A tryptophan lies on one strand of this DarT domain-containing protein from Gammaproteobacteria, in a site that also takes in helical residues and a glutamate-bearing loop. The binder is a nanobody, numbered sequentially rather than by an antibody scheme. All structures here are predicted, and the outcomes are computed from their interfaces, not measured.

Target sequence: MLLEKLQNSLRDAFQECISSNYSKPRLFHAARSKAWVKNIAASFREEYVQTEYRVFSADYSNNRSEFKLNELLFDISVVNVKSIPSASNKKQLIYVNKMEWAIESEFQRSDSRASIIDFSKLAMARSENKLLILSQSKSIKNWALSILSGAVPEDGDNYFLAFVPHPESWDEDMKVELYSHGKDGWEARS

Starting nanobody: QVQLVETGGGLVQAGGSLRLSCAASGSTDSIKAMGWFRQAPGKEREFVATIRFLADNTYYADSVKGRFTISRDNGKNMVYLQMHSLKPEDTAIYYCAAMLAYSRNGLEYVNYWGQGTQVTVSS

A model of the two together, with the target as the first chain:
């Protein structure tokens, strides 16, 4: 379940950050959001067959030998890979066959412009599943659930929204809210 | 420890329909995907369809695309294969499969198999 994955990764990220001391609020916020992205990506890596898939995120350098980068377009990218012989036929060259997940996060509490820009990147992606993680603030949540639906393309891809408290407000009881886009707009997922 | 039980196989005329069911029991919380494979006499077992529980993405072998539909119930315990426009070439033993990791083609990544149910399509 996608909600369960996001919720468990959030819990792990929170616990990881409790054990660390931070001297400034912005370092504290950045550490928490980075920890969550890292834990989400790790959770995907555990569940996808590694001979067939690569998971890209900023914290993970193991893909650099094949692709020369940690991130592939998004905060997290889950891609199916295949191989083809090199011109000399002495090596196998790995390539991206299909993107299956594209995930962006935007934690600004009141800036729907940032949110729509990140959504636009996801909408342009050739990815089967697209997740935008937003702030749980009333302003952003109300806008996304009532307005953003009109910007979802009719492309057959799965679109998800997740809402989470701003990293400065994380606690032991925090919950992720998950929505999927259907024919009647955004629908809450359990 | 997962047990898989298929039902719904049988004899059907070409052009007909069948619905296969697979019930999963035991330690089902670790299942990430379920699917169907088939084996015709004298042939290797081949992929038919899979559904991934993370976001309900479905994948089909080219030979069945547009004719077969895989689905599951909300309880994660039942997976169905609705088969339409059946052909004699669809005659096989159909096996339910459960996977603990996501794979596109993954016969070698199947963790649990059912006993199989016979589907026979007469001309």
């Amino acid at each position: 379940m996608l909600l369960e994955k996001l919720q468990n990764s959030l819990r792990d990220a929170f616990q990881e950050c409790i054990s660390s001391n931070y001297s400034k609020p912005r370092l504290f916020h950045a550490a928490r959001s980075k920890a969550w992205v890292k834990n989400i990506a790790a959770s995907f890596r555990e569940e996808y067959v590694q001979t067939e898939y690569r998971v890209f995120s900023a914290d993970y350098s193991n893909n650099r030998s094949e692709f020369k980068l940690n991130e592939l377009l998004f905060d997290i990218s889950v891609v199916n890979v295949k191989s083809i012989p090199s011109a000399s036929n002495k090596k196998q060259l790995i390539y991206v066959n299909k993107m299956e997940w594209a995930i962006e996060s935007e934690f600004q509490r009141s800036d729907s412009r940032a949110s729509i820009i990140d959504f636009s990147k996801l909408a342009m992606a050739r990815s089967e599943n697209k997740l935008l993680i937003l702030s749980q603030s009333k302003s952003i949540k109300n806008w996304a659930l009532s307005i953003l639906s009109g910007a979802v393309p009719e492309d057959g891809d799965n679109y998800f929204l997740a809402f989470v408290p701003h990293p400065e407000s994380w606690d032991e009881d925090m919950k992720v809210e998950l929505y999927s886009h259907g024919k009647d707009g955004w629908e809450a997922r359990s | 420890q997962v047990q898989l039980v298929e039902t719904g196989g049988g004899l059907v005329q070409a052009g007909g329909s069948l619905r296969l069911s697979c019930a999963a029991s035991g330690s089902t919380d670790s299942i990430k995907a379920m699917g169907w494979f088939r084996q015709a006499p004298g042939k290797e077992r081949e992929f038919v369809a899979t559904i991934r529980f993370l976001a309900d993405n479905t994948y089909y072998a080219d030979s069945v695309k547009g004719r077969f539909t895989i689905s599951r119930d909300n309880g994660k315990n039942m997976v169905y294969l609705q088969m339409h426009s059946l052909k004699p070439e669809d005659t096989a033993i159909y096996y339910c499969a459960a996977m603990l990791a996501y794979s596109r083609n993954g016969l070698e990544y199947v963790n649990y198999w059912g006993q199989g149910t016979q589907v026979t399509v007469s001309s």

The tryptophan is the target's W101, covered by L54 and A55 of the binder's CDR2. CDR3 runs along the target's E47 to E52, and CDR1 contributes K32. Each variant is compared with the template, the best design up to that point.

## Variant 1: S103F

Given S103F, the variant is expected to fall far short of the template in binding. In CDR3, S103 hydrogen-bonds to the target's E52. Phenylalanine cannot make that bond and adds bulk beside a carboxylate, which may be why no reliable complex emerges.

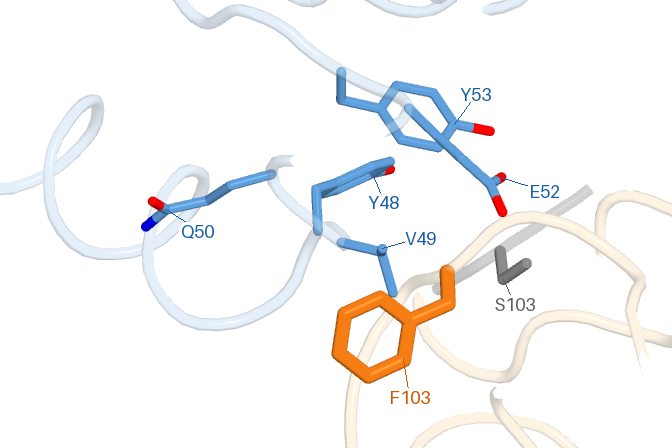
S103F overlaid on the template's pose near target V49 and E52, with the old side chain gray, the new one orange and target residues blue. Throughout, dashed lines are the polar contacts of just the one model drawn; a bond that most other predictions lack is treated as absent in the text.

## Variant 2: Y102F

For Y102F, the prediction is a large setback. CDR3's Y102 rests against target E47 and Y48 and pairs its backbone with those of E47 and V49. Phenylalanine could in principle do the same, so these contacts do not explain why the pose becomes uncertain without the hydroxyl.

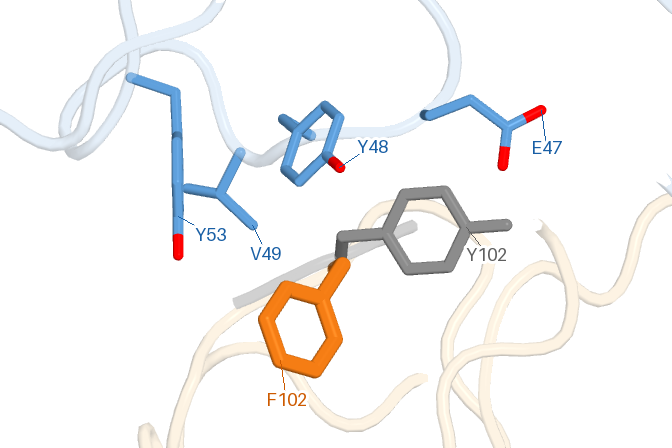
Y102F with target E47, Y48, V49 and Y53.

## Variant 3: N105R, G106P, Y109D

The binder with N105R, G106P and Y109D is predicted to underperform the template badly, with no dependable pose. Of these CDR3 residues, only Y109 has steady contacts, lying against target V49 and hydrogen-bonding to T51. Aspartate would replace its ring with a negative charge near an acidic loop, but the three effects cannot be separated.

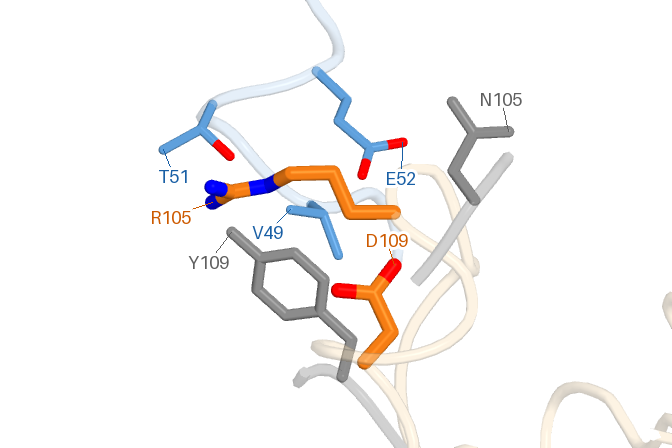
Y109D and N105R overlaid on the template's pose near target V49, T51 and E52.

## Variant 4: K32Q, F53Q, A101V

Under K32Q, F53Q and A101V, predicted affinity drops sharply, and the binder's placement is unresolved. Its F53 only grazes target M1, and its A101 grazes E47 and V49. K32 forms a salt bridge with target E47, so losing that charge is a plausible, unproven cause.

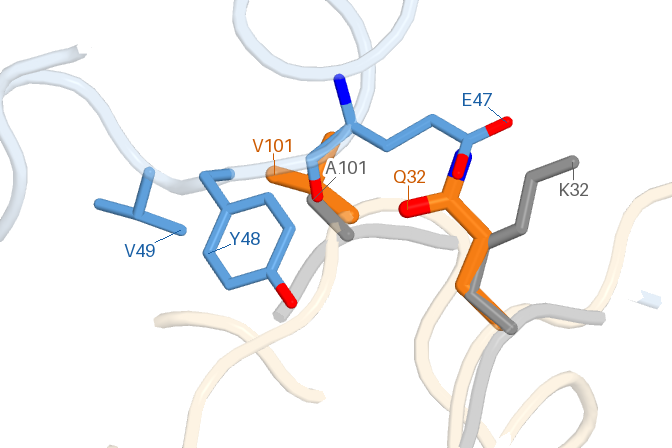
K32Q and A101V overlaid on the template's pose near target E47, Y48 and V49.

## Variant 5: F53I, R104L, Y109W

Applied to the template, F53I, R104L and Y109W strongly disfavor predicted binding, leaving no trustworthy pose. CDR3's R104 reaches across target N80 and K98 and forms salt bridges with E100 and E128, which leucine cannot do. The altered packing at binder positions 53 and 109 may also contribute.

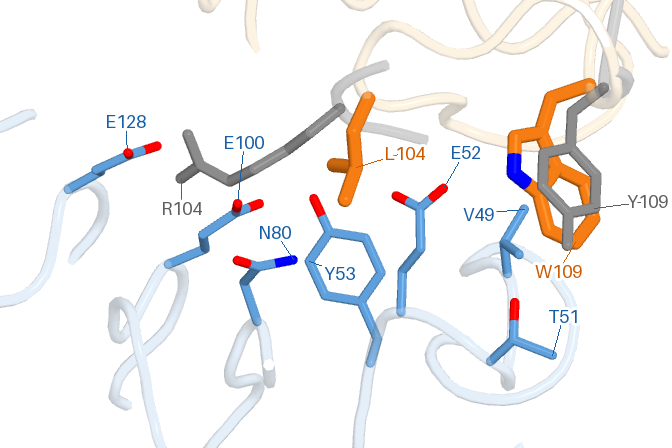
R104L and Y109W overlaid on the template's pose near target V49, T51, E100 and E128.

## Variant 6: K32Q, N105A, Y109F

With K32Q, N105A and Y109F, binding is expected to fall well below the template's, and no pose is dependable. N105 has no steady contact to lose. The other changes remove the charge facing target E47 and the hydroxyl available to T51, and either could matter.

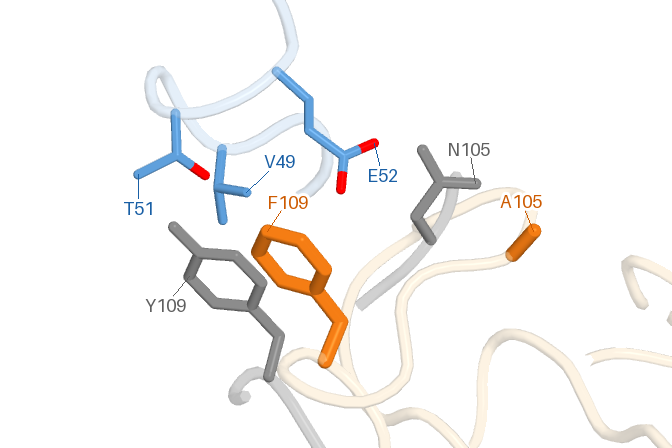
Y109F and N105A with target V49, T51 and E52.

## Variant 7: K32S

K32S amounts to a major predicted setback, with no reliable complex. Serine is too short to lie along target E47 and has no charge to pair with it. This lone change suggests that the lysine helps anchor the binder, consistent with both K32Q variants.

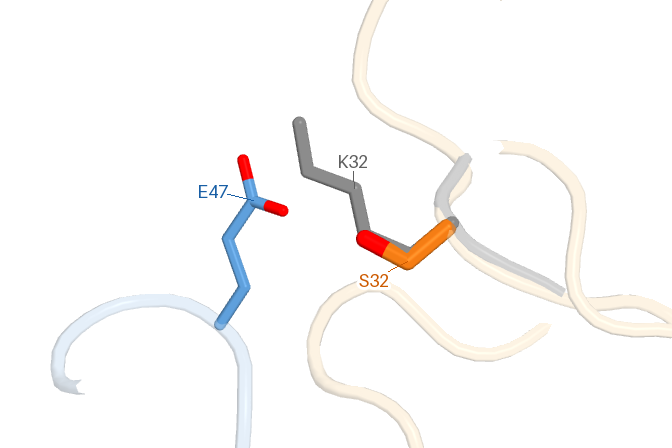
K32S overlaid on the template's pose beside target E47.

## Variant 8: R52K

The binder with R52K is predicted to outbind the template. Lysine keeps this CDR2 position's hydrogen bond to target Y53 and salt bridge with E100. CDR3 shifts: R104 and Y109 settle against target E52, and Y109 hydrogen-bonds to it, while S103 loses its bond there and R104 its salt bridges. This mixed exchange does not clearly explain the gain. R52K enters the template.

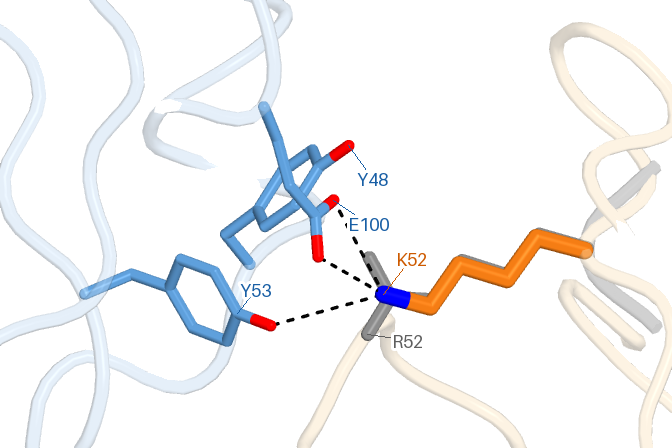
R52K with target Y48, Y53 and E100.

## Variant 9: R104D

Under R104D, modelled affinity falls steeply. In this template R104 lies against target E52 and N80 and hydrogen-bonds to N80, despite the like charge of nearby K82. Aspartate instead forms a salt bridge with target K98, but the binder's K32 loses packing on E47 and its K52 loses the bond to Y53. The new ion pair apparently cannot offset the wider disturbance.

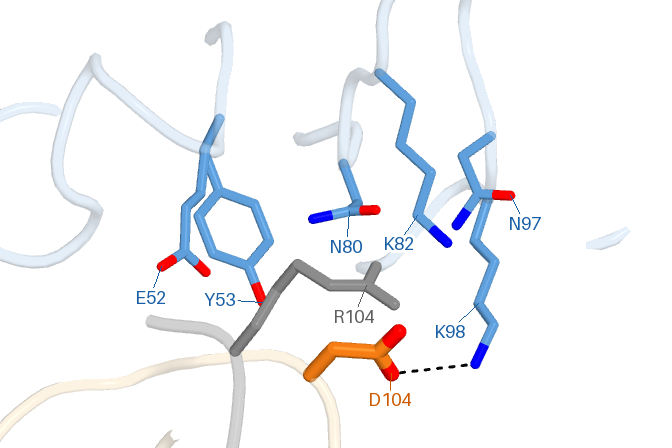
R104D with target E52, N80, K82 and K98.

## Variant 10: A55I, A101R, R104D

Together, A55I, A101R and R104D disfavor predicted binding. I55 extends alanine's contact with target W101 and F160 to L2 and N158. The binder's R101 lies against target E47 and V49 and hydrogen-bonds to the E46 backbone. However, D104 sits near the like-charged target E52, and CDR2 loses hydrogen bonds to Y53 and N129. Those costs may outweigh the added packing.

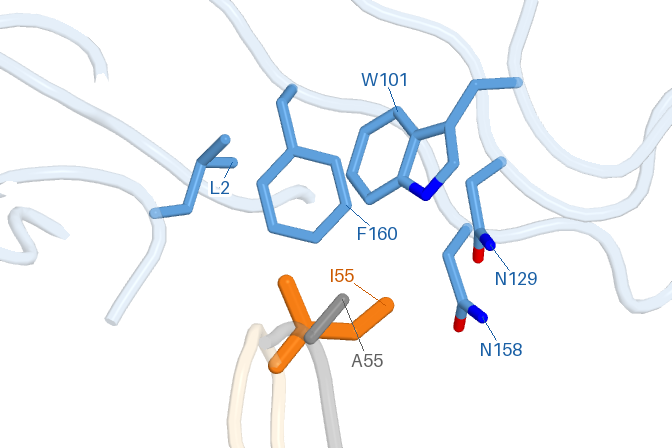
A55I with target L2, W101, N158 and F160.

## Variant 11: A101R, R104D, Y109N

Given A101R, R104D and Y109N, the variant is expected to bind far less well than the template. The binder's R101 now forms a salt bridge with target E52, and D104 makes a backbone hydrogen bond to Y53. N109 only brushes target E52, giving up tyrosine's hydrogen bond there and its packing on V49. Binder K32, K52 and Y59 also lose contacts, suggesting a broadly displaced interface.

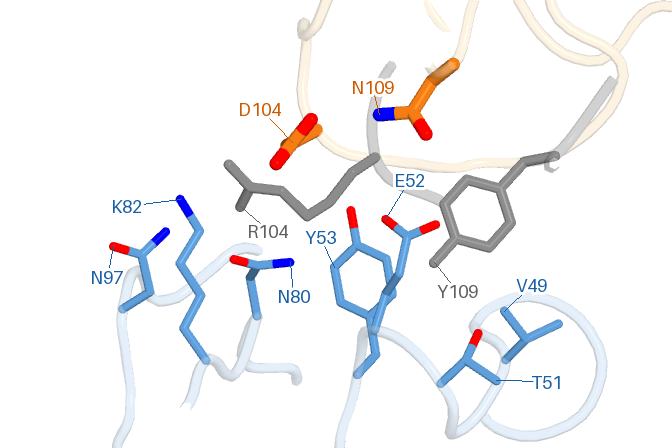
R104D and Y109N with target V49, E52, Y53 and N80.

## Variant 12: K52R, A101R, G106P

For K52R, A101R and G106P, the prediction is an improvement. The restored R52 still engages target Y53 and E100. Where alanine made glancing contact, R101 lies along target E47 and V49 and hydrogen-bonds to the Y48 backbone. P106 has no steady contact but may stiffen CDR3. Binder S103 regains its bond to target E52 and R104 its salt bridges, while Y109 leaves E52. No single change can be credited, and all three are carried forward.

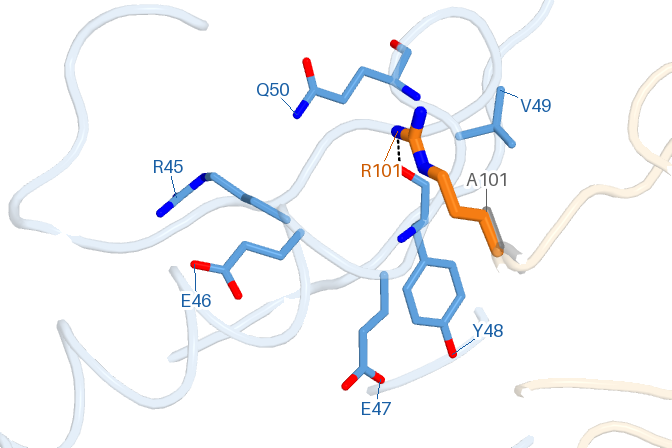
A101R with target E47, Y48 and V49.

## Variant 13: A55I

The binder with A55I is predicted to underperform the template. Isoleucine keeps the packing on target W101 and F160 and reaches L2, but alanine's backbone hydrogen bond to N158 disappears. Binder N57 also loses its bond to target N129, as in variant 10, suggesting that the branched side chain nudges CDR2 out of place.

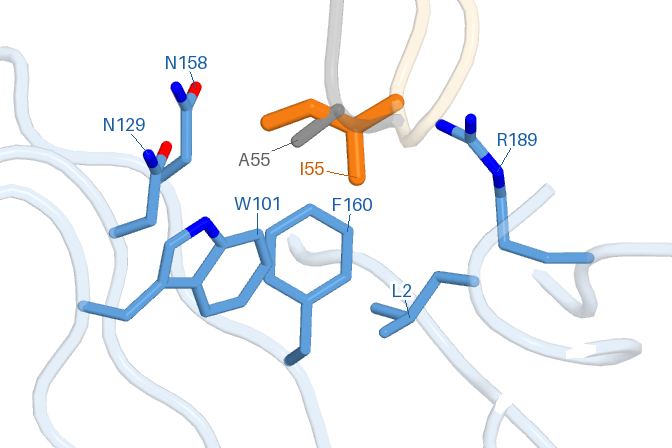
A55I with target L2, W101, N129, N158 and F160.

## Variant 14: F53L, N57V, Y102F

Under F53L, N57V and Y102F, computed affinity drops greatly, and the pose is uncertain. Binder F53 has little contact to lose, but valine cannot reproduce N57's hydrogen bond to target N129. Y102F was very costly alone in variant 2 and could suffice here.

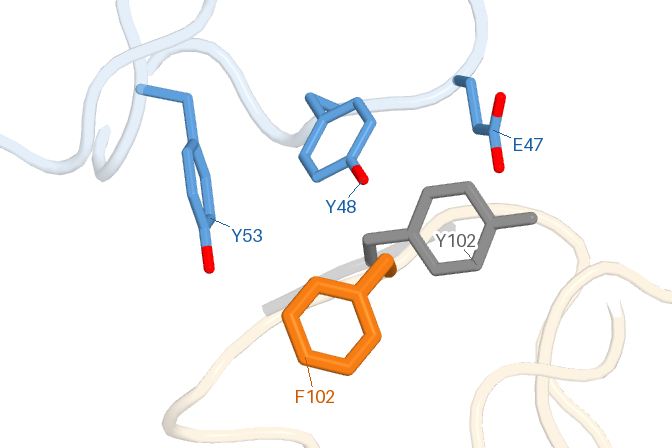
Y102F with target E47, Y48 and Y53.

## Variant 15: R104D

Applied to this template, R104D disfavors predicted binding. Aspartate retains the backbone hydrogen bond to target E52 and packing on N80, but trades salt bridges with E100 and E128 for one with K98. Arginine's reach and positive charge seem better suited to this mixed patch.

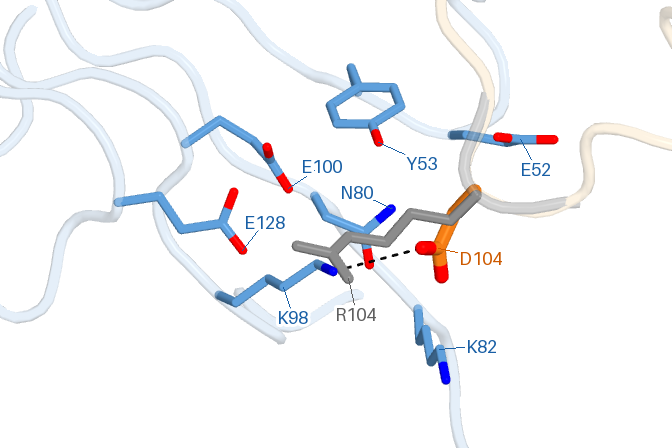
R104D with target E52, N80, K98, E100 and E128.

## What the target asks of a binder

The best design is variant 12, which differs from the start by A101R and G106P. It is predicted to bind far better, with a confidently modelled interface.

Final nanobody: QVQLVETGGGLVQAGGSLRLSCAASGSTDSIKAMGWFRQAPGKEREFVATIRFLADNTYYADSVKGRFTISRDNGKNMVYLQMHSLKPEDTAIYYCAAMLRYSRNPLEYVNYWGQGTQVTVSS

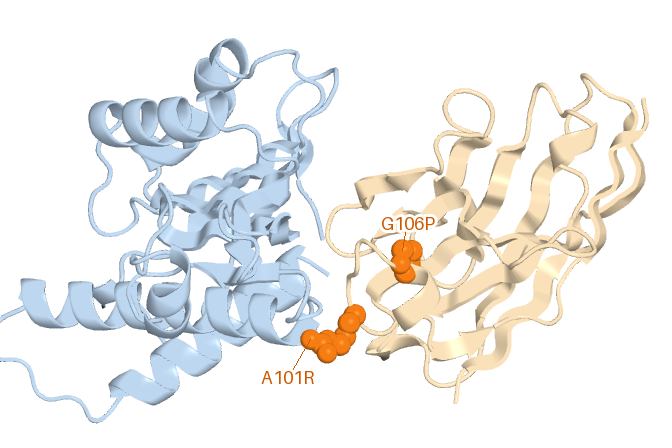
The final complex, target pale blue and binder pale orange, with side chains that differ from the start as orange spheres.

The predictions favor long, positive side chains facing the target's glutamates: binder K32 at E47, arginine or lysine at position 52 by E100, and R104 at E100 and E128. Along the target's E47 to E52, they favor binder Y102 with its hydroxyl, a small polar S103, and the pairing of R101 with P106. Y109 covers target V49, though it is never changed alone. Over target W101, the favored design keeps L54 and a small A55, with N57 and Y59 hydrogen-bonding to target N129 and E128.

The predictions argue against serine at binder position 32, phenylalanine at 102 or 103, isoleucine at 55 and aspartate at 104. A new contact is of little value here if it unsettles the existing polar network.